Client: Which surface of the target does the binder cover? The target is an 8-oxo-dGTP diphosphatase from unclassified Gammaproteobacteria, possibly just one domain of it: MHSRLHVVAGVIHNRCRDLVLVARRLPGSHLAGLWEFPGGKLHPGEDPLCGLIRELLEEINIEVTVARPLILIDHDYQEKSITLDVWSVEEWTGDYEGREGQELKWLAVDSLDPREFPAADRQVIAMLRKPILSQG

The starting minibinder has 74 residues: MSKENKLFGIQYLLARYGALPVDIKEIKEAVRDGKLEEYIEKAIEKIRENPDLSEEEKEEVIKKIEELYEEYKQ

Consultant: It covers a largely nonpolar patch, formed by a target helix carrying P48, L49, C50 and I53 and strands carrying V64 through P69, L72, D85 and W87. The binder uses its first helix, the following loop and the start of its second helix. All structures and outcomes here are computed, and none is a laboratory measurement.

Client: What comes of F to V at position 8 with I to F at position 24?

Consultant: The variant ranks about level with the start. V8 loses the target's I53, while F24 reaches I53, L49 and V64 and keeps the backbone hydrogen bond to T65. One swap may offset the other, but neither is carried forward.

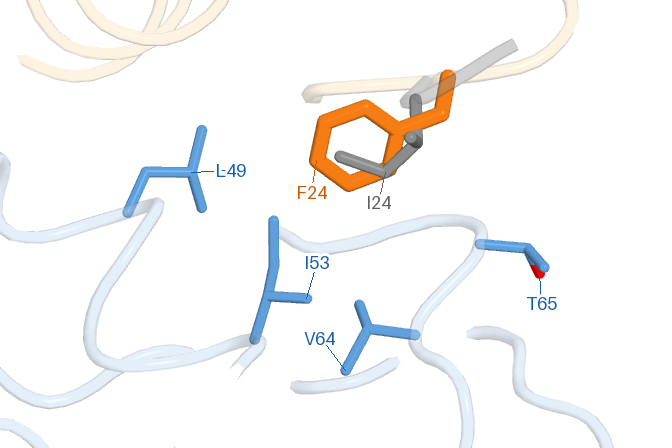
I to F at position 24 near target L49, I53, V64 and T65, with the old side chain gray, the new one orange and target residues blue. Here and below, any dashes link polar atoms that lie close in one sampled model; the text follows the consensus of the predictions, so the two can differ.

Client: And N to H at position 5?

Consultant: Predicted binding is essentially unchanged. N5 only grazes the target's C50, and the ring of H5 rests against it without evident benefit, so N5 stays.

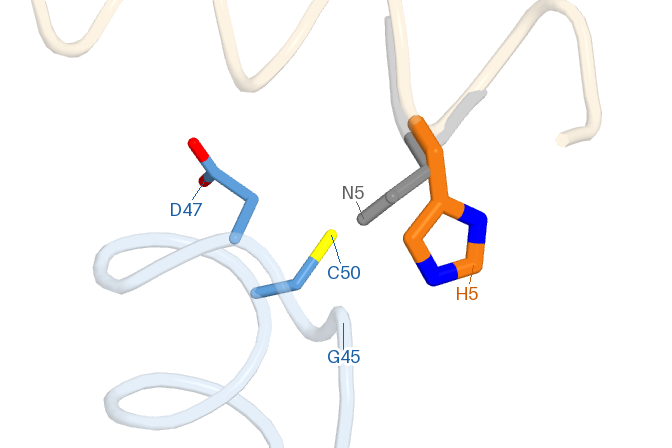
N to H at position 5, with target G45, D47 and C50.

Client: How about R to E at position 16 with I to H at position 24?

Consultant: This is a far poorer predicted binder, with no reliable placement on the target. R16 lies against the target's P69 and L72, and I24 against T65. Glutamate could be repelled by the target's D85, and histidine may be too polar for its surroundings; either could be responsible.

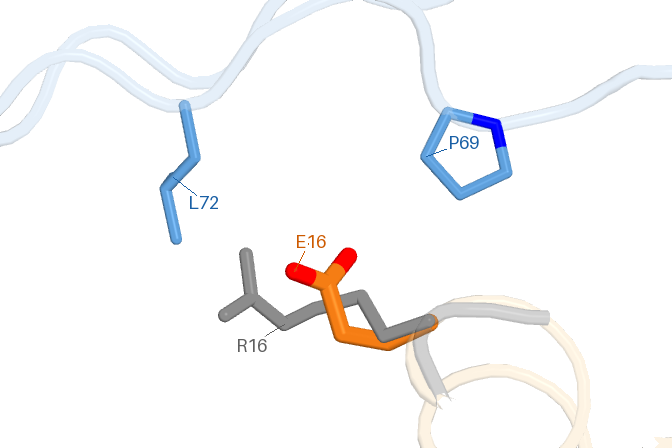
R to E at position 16, overlaid on the parent's pose, with target P69 and L72.

Client: What does Y to V at position 12 do?

Consultant: The modelled interface deteriorates. Y12 touches the target's P48 and W87 and hydrogen bonds to D85. Valine touches L49 and W87 but loses P48 and the bond, and the binder's A15 and V22 slip off W87. It seems too short for the space.

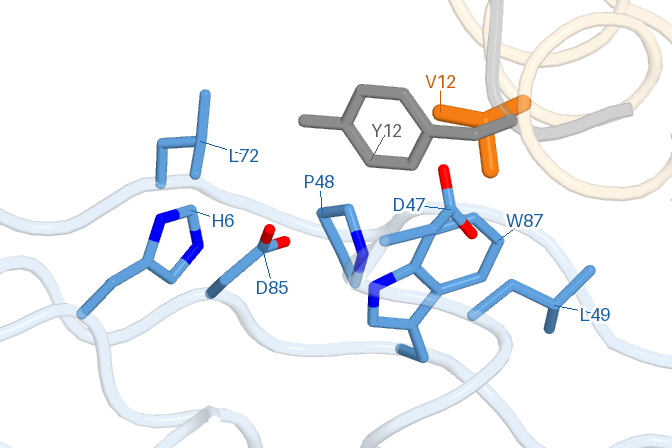
Y to V at position 12, with target residues including P48, L49, D85 and W87.

Client: And A to L at position 15?

Consultant: That swap is expected to reduce affinity sharply, and the model cannot dock the variant with confidence. A15 nestles against the target's P69 and W87, where a methyl group probably takes up the available room.

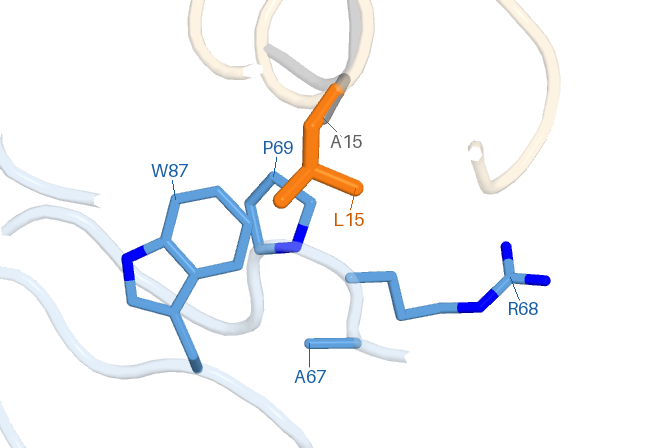
A to L at position 15, overlaid on the parent's pose, with target A67, R68, P69 and W87.

Client: What about F to S at position 8 with A to V at position 15?

Consultant: It ranks far worse, again without a dependable pose. Serine removes the ring covering the target's L49, C50 and I53, while valine may crowd P69 and W87. Their effects cannot be separated.

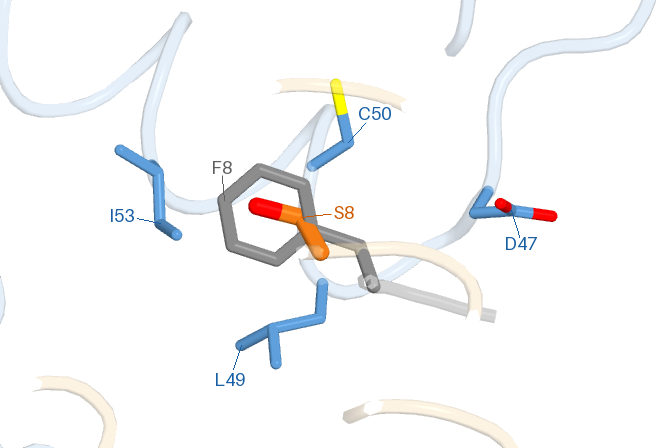
F to S at position 8, with target D47, L49, C50 and I53.

Client: How does P to Y at position 21 fare?

Consultant: It is comparable by the score and is not kept. Proline touches the target's R68, and tyrosine adds V66 and E90. The binder's N5 gains hydrogen bonds to the backbone of target G45 and D47, but V22 leaves W87. More contact brings no net gain here.

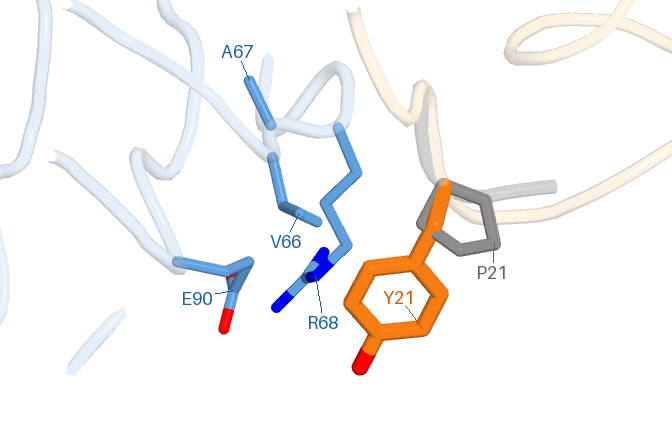
P to Y at position 21, with target V66, A67, R68 and E90.

Client: And P to A at position 21?

Consultant: This is a better predicted binder, and it becomes the parent sequence. Alanine still touches the target's R68, and N5 gains the same bonds to G45 and D47. Removing proline may let the binder settle differently, with alanine avoiding some cost of tyrosine's bulk. In this parent, the binder's R16 forms a salt bridge with the target's D85.

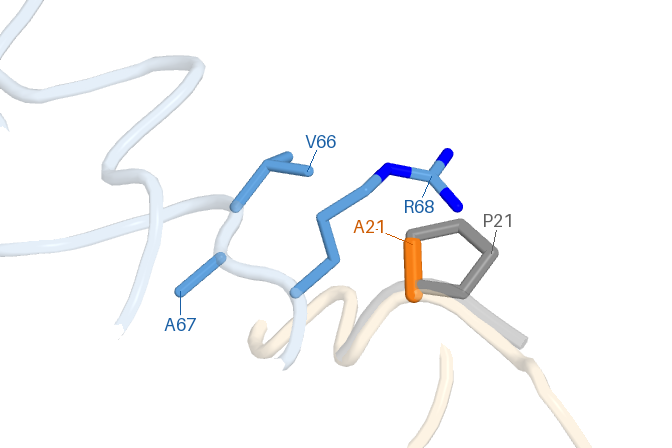
P to A at position 21, with target V66, A67 and R68.

Client: What happens with V to P at position 22?

Consultant: The variant is greatly inferior by the score, and its placement is uncertain. V22 touches the target's L49 and W87 and makes a backbone hydrogen bond with A67. Proline lacks an amide hydrogen and restricts the backbone, so it probably disrupts that pairing.

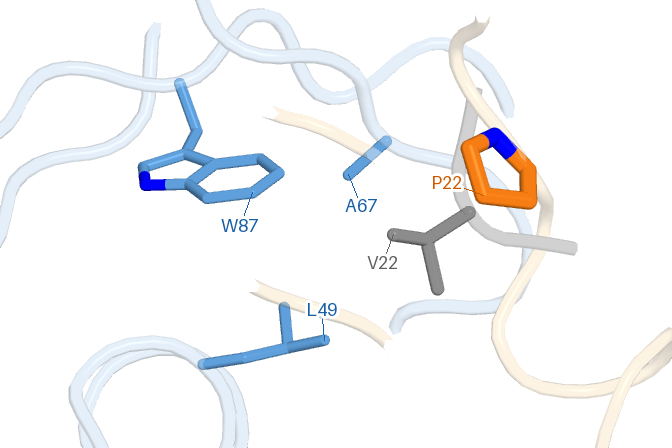
V to P at position 22, overlaid on the parent's pose, with target L49, A67 and W87.

Client: And F to M at position 8 with R to Q at position 16?

Consultant: Together they are expected to reduce affinity. M8 keeps the target's C50 and meets D47, but leaves L49 and I53. Q16 touches P69 and W87 and trades the salt bridge to D85 for a hydrogen bond. Lost nonpolar cover and lost charge pairing could both contribute.

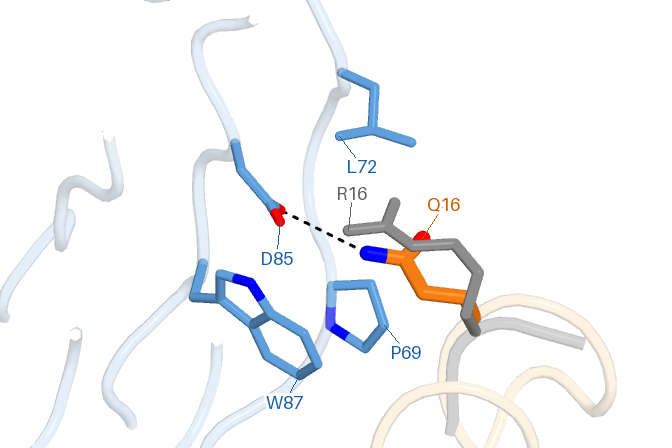
R to Q at position 16, with target P69, L72, D85 and W87.

Client: What about Y to W at position 12?

Consultant: It ranks much worse, and no convincing complex emerges. Tyrosine fits against the target's P48 and W87 while reaching D85. Since valine also does poorly, this space seems to suit a ring of tyrosine's size, with the broader indole too bulky.

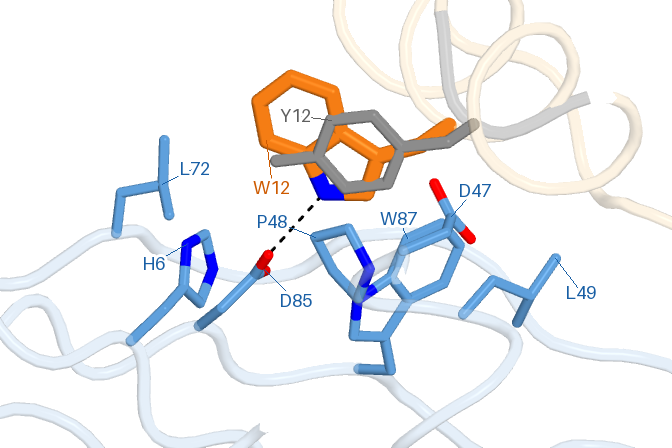
Y to W at position 12, with target residues including P48, L49, D85 and W87.

Client: How does K to L at position 6 do with F to M at position 8?

Consultant: The modelled interface deteriorates badly. Neither residue at position 6 touches the target consistently, and M8 keeps phenylalanine's partners, L49, C50 and I53. However, the binder's N5 loses its bonds to target G45 and D47, and D23 leaves V66. Why these swaps cause that is unclear.

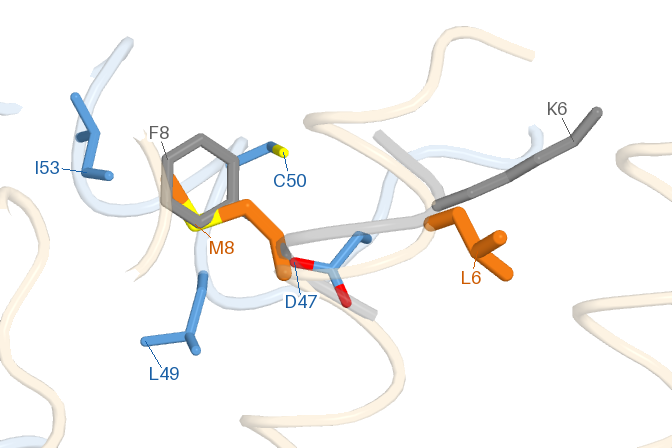
F to M at position 8 and K to L at position 6, with target D47, L49, C50 and I53.

Client: And F to Y at position 8?

Consultant: The result is a poorer predicted binder. Tyrosine retains the target's L49, C50 and I53 and adds D47. Its hydroxyl may shed water without finding a good hydrogen bond in return.

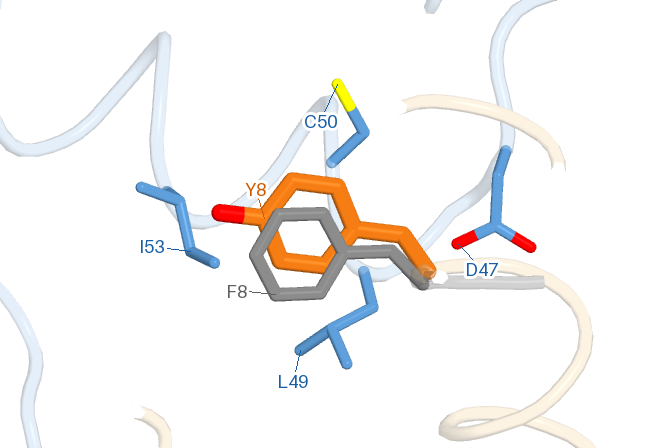
F to Y at position 8, with target D47, L49, C50 and I53.

Client: What of F to M at position 8 with K to R at position 64?

Consultant: That variant ranks worse. The binder's position 64 has no lasting target contact either way. M8 holds only the target's C50, A15 leaves P69 and V22 leaves W87. I24 gains target I53 and V64, apparently too little to compensate.

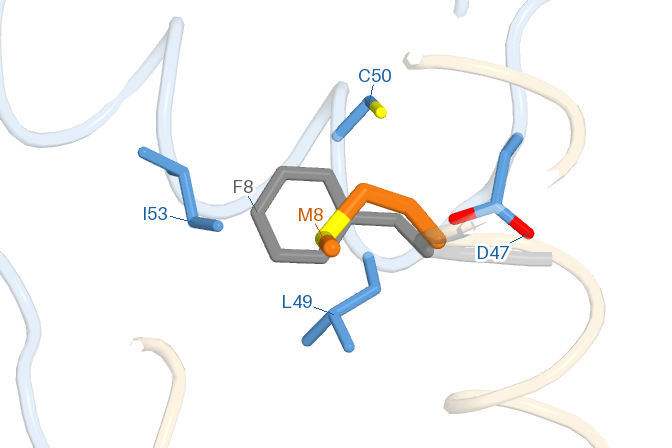
F to M at position 8, with target D47, L49, C50 and I53.

Client: And F to M at position 8 with Q to P at position 11?

Consultant: The pair is superior by the score, and both swaps enter the parent sequence. Glutamine only brushes the target's L49, whereas P11 sits against it. M8 covers L49 and C50, I24 takes over I53, and N5 adds E46. This gain comes despite Y12 losing its bond to target D85 and V22 leaving L49 and W87. Proline usually strains a helix, but its nonpolar ring may suit L49. Neither swap appears alone, so they share the credit.

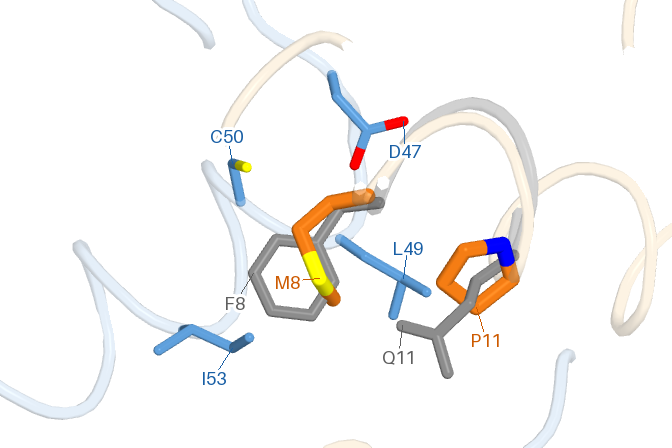
F to M at position 8 and Q to P at position 11, with target D47, L49, C50 and I53.

Client: How about R to Q at position 16 with I to V at position 27?

Consultant: Predicted affinity falls steeply. Q16 touches the target's P69, but the salt bridge to D85 is gone. Position 27 makes no regular contact with the target, before or after.

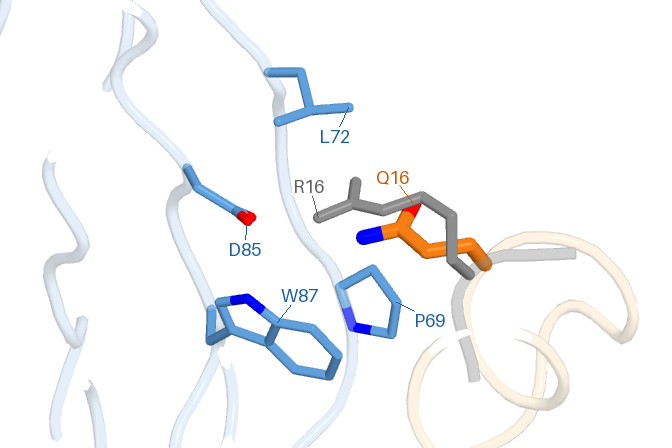
R to Q at position 16, with target P69, L72, D85 and W87.

Client: And R to Q at position 16 by itself?

Consultant: It ranks worse than the parent sequence, though less drastically. Q16 again exchanges the bridge to target D85 for contact with P69, which suggests the charge matters. The larger drop with V27 hints that I27 supports the binder's own fold, something the interface contacts cannot show.

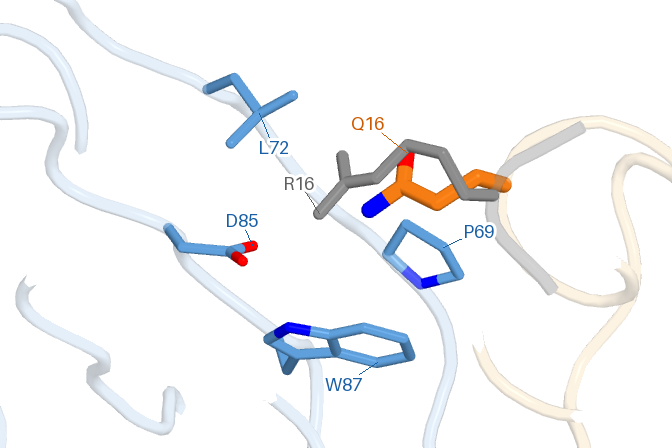
R to Q at position 16 alone, with target P69, L72, D85 and W87.

Client: Which design is best overall?

Consultant: The one with F to M at position 8, Q to P at position 11 and P to A at position 21. It ranks far better than the start, and its interface is predicted with confidence: MSKENKLMGIPYLLARYGALAVDIKEIKEAVRDGKLEEYIEKAIEKIRENPDLSEEEKEEVIKKIEELYEEYKQ

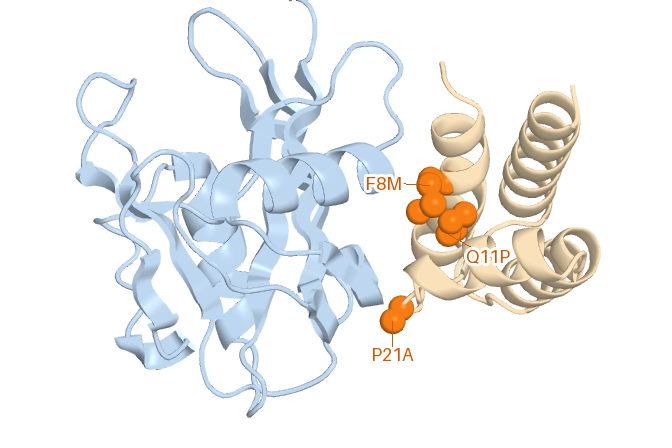
The final complex, with the target pale blue, the binder pale orange and side chains that differ from the start as orange spheres.

Client: So what does this target want from a binder?

Consultant: The predictions favor nonpolar cover over the target's L49, C50 and I53, supplied by the binder's M8 and P11 as a pair and by I24. Against the target's W87, they favor tyrosine at binder position 12 and a small alanine at 15. Around that core, R16 pairs with target D85, N5 bonds to the backbone of G45 and D47, and A21 rests on R68. The backbones of binder V22 and I24 bond to target A67 and T65.

They disfavor valine or tryptophan at 12, extra bulk at 15, losing the positive charge at 16, proline at 22 and tyrosine at 8. Methionine at 8 is favored only alongside P11, and swaps away from the interface cannot be assumed harmless.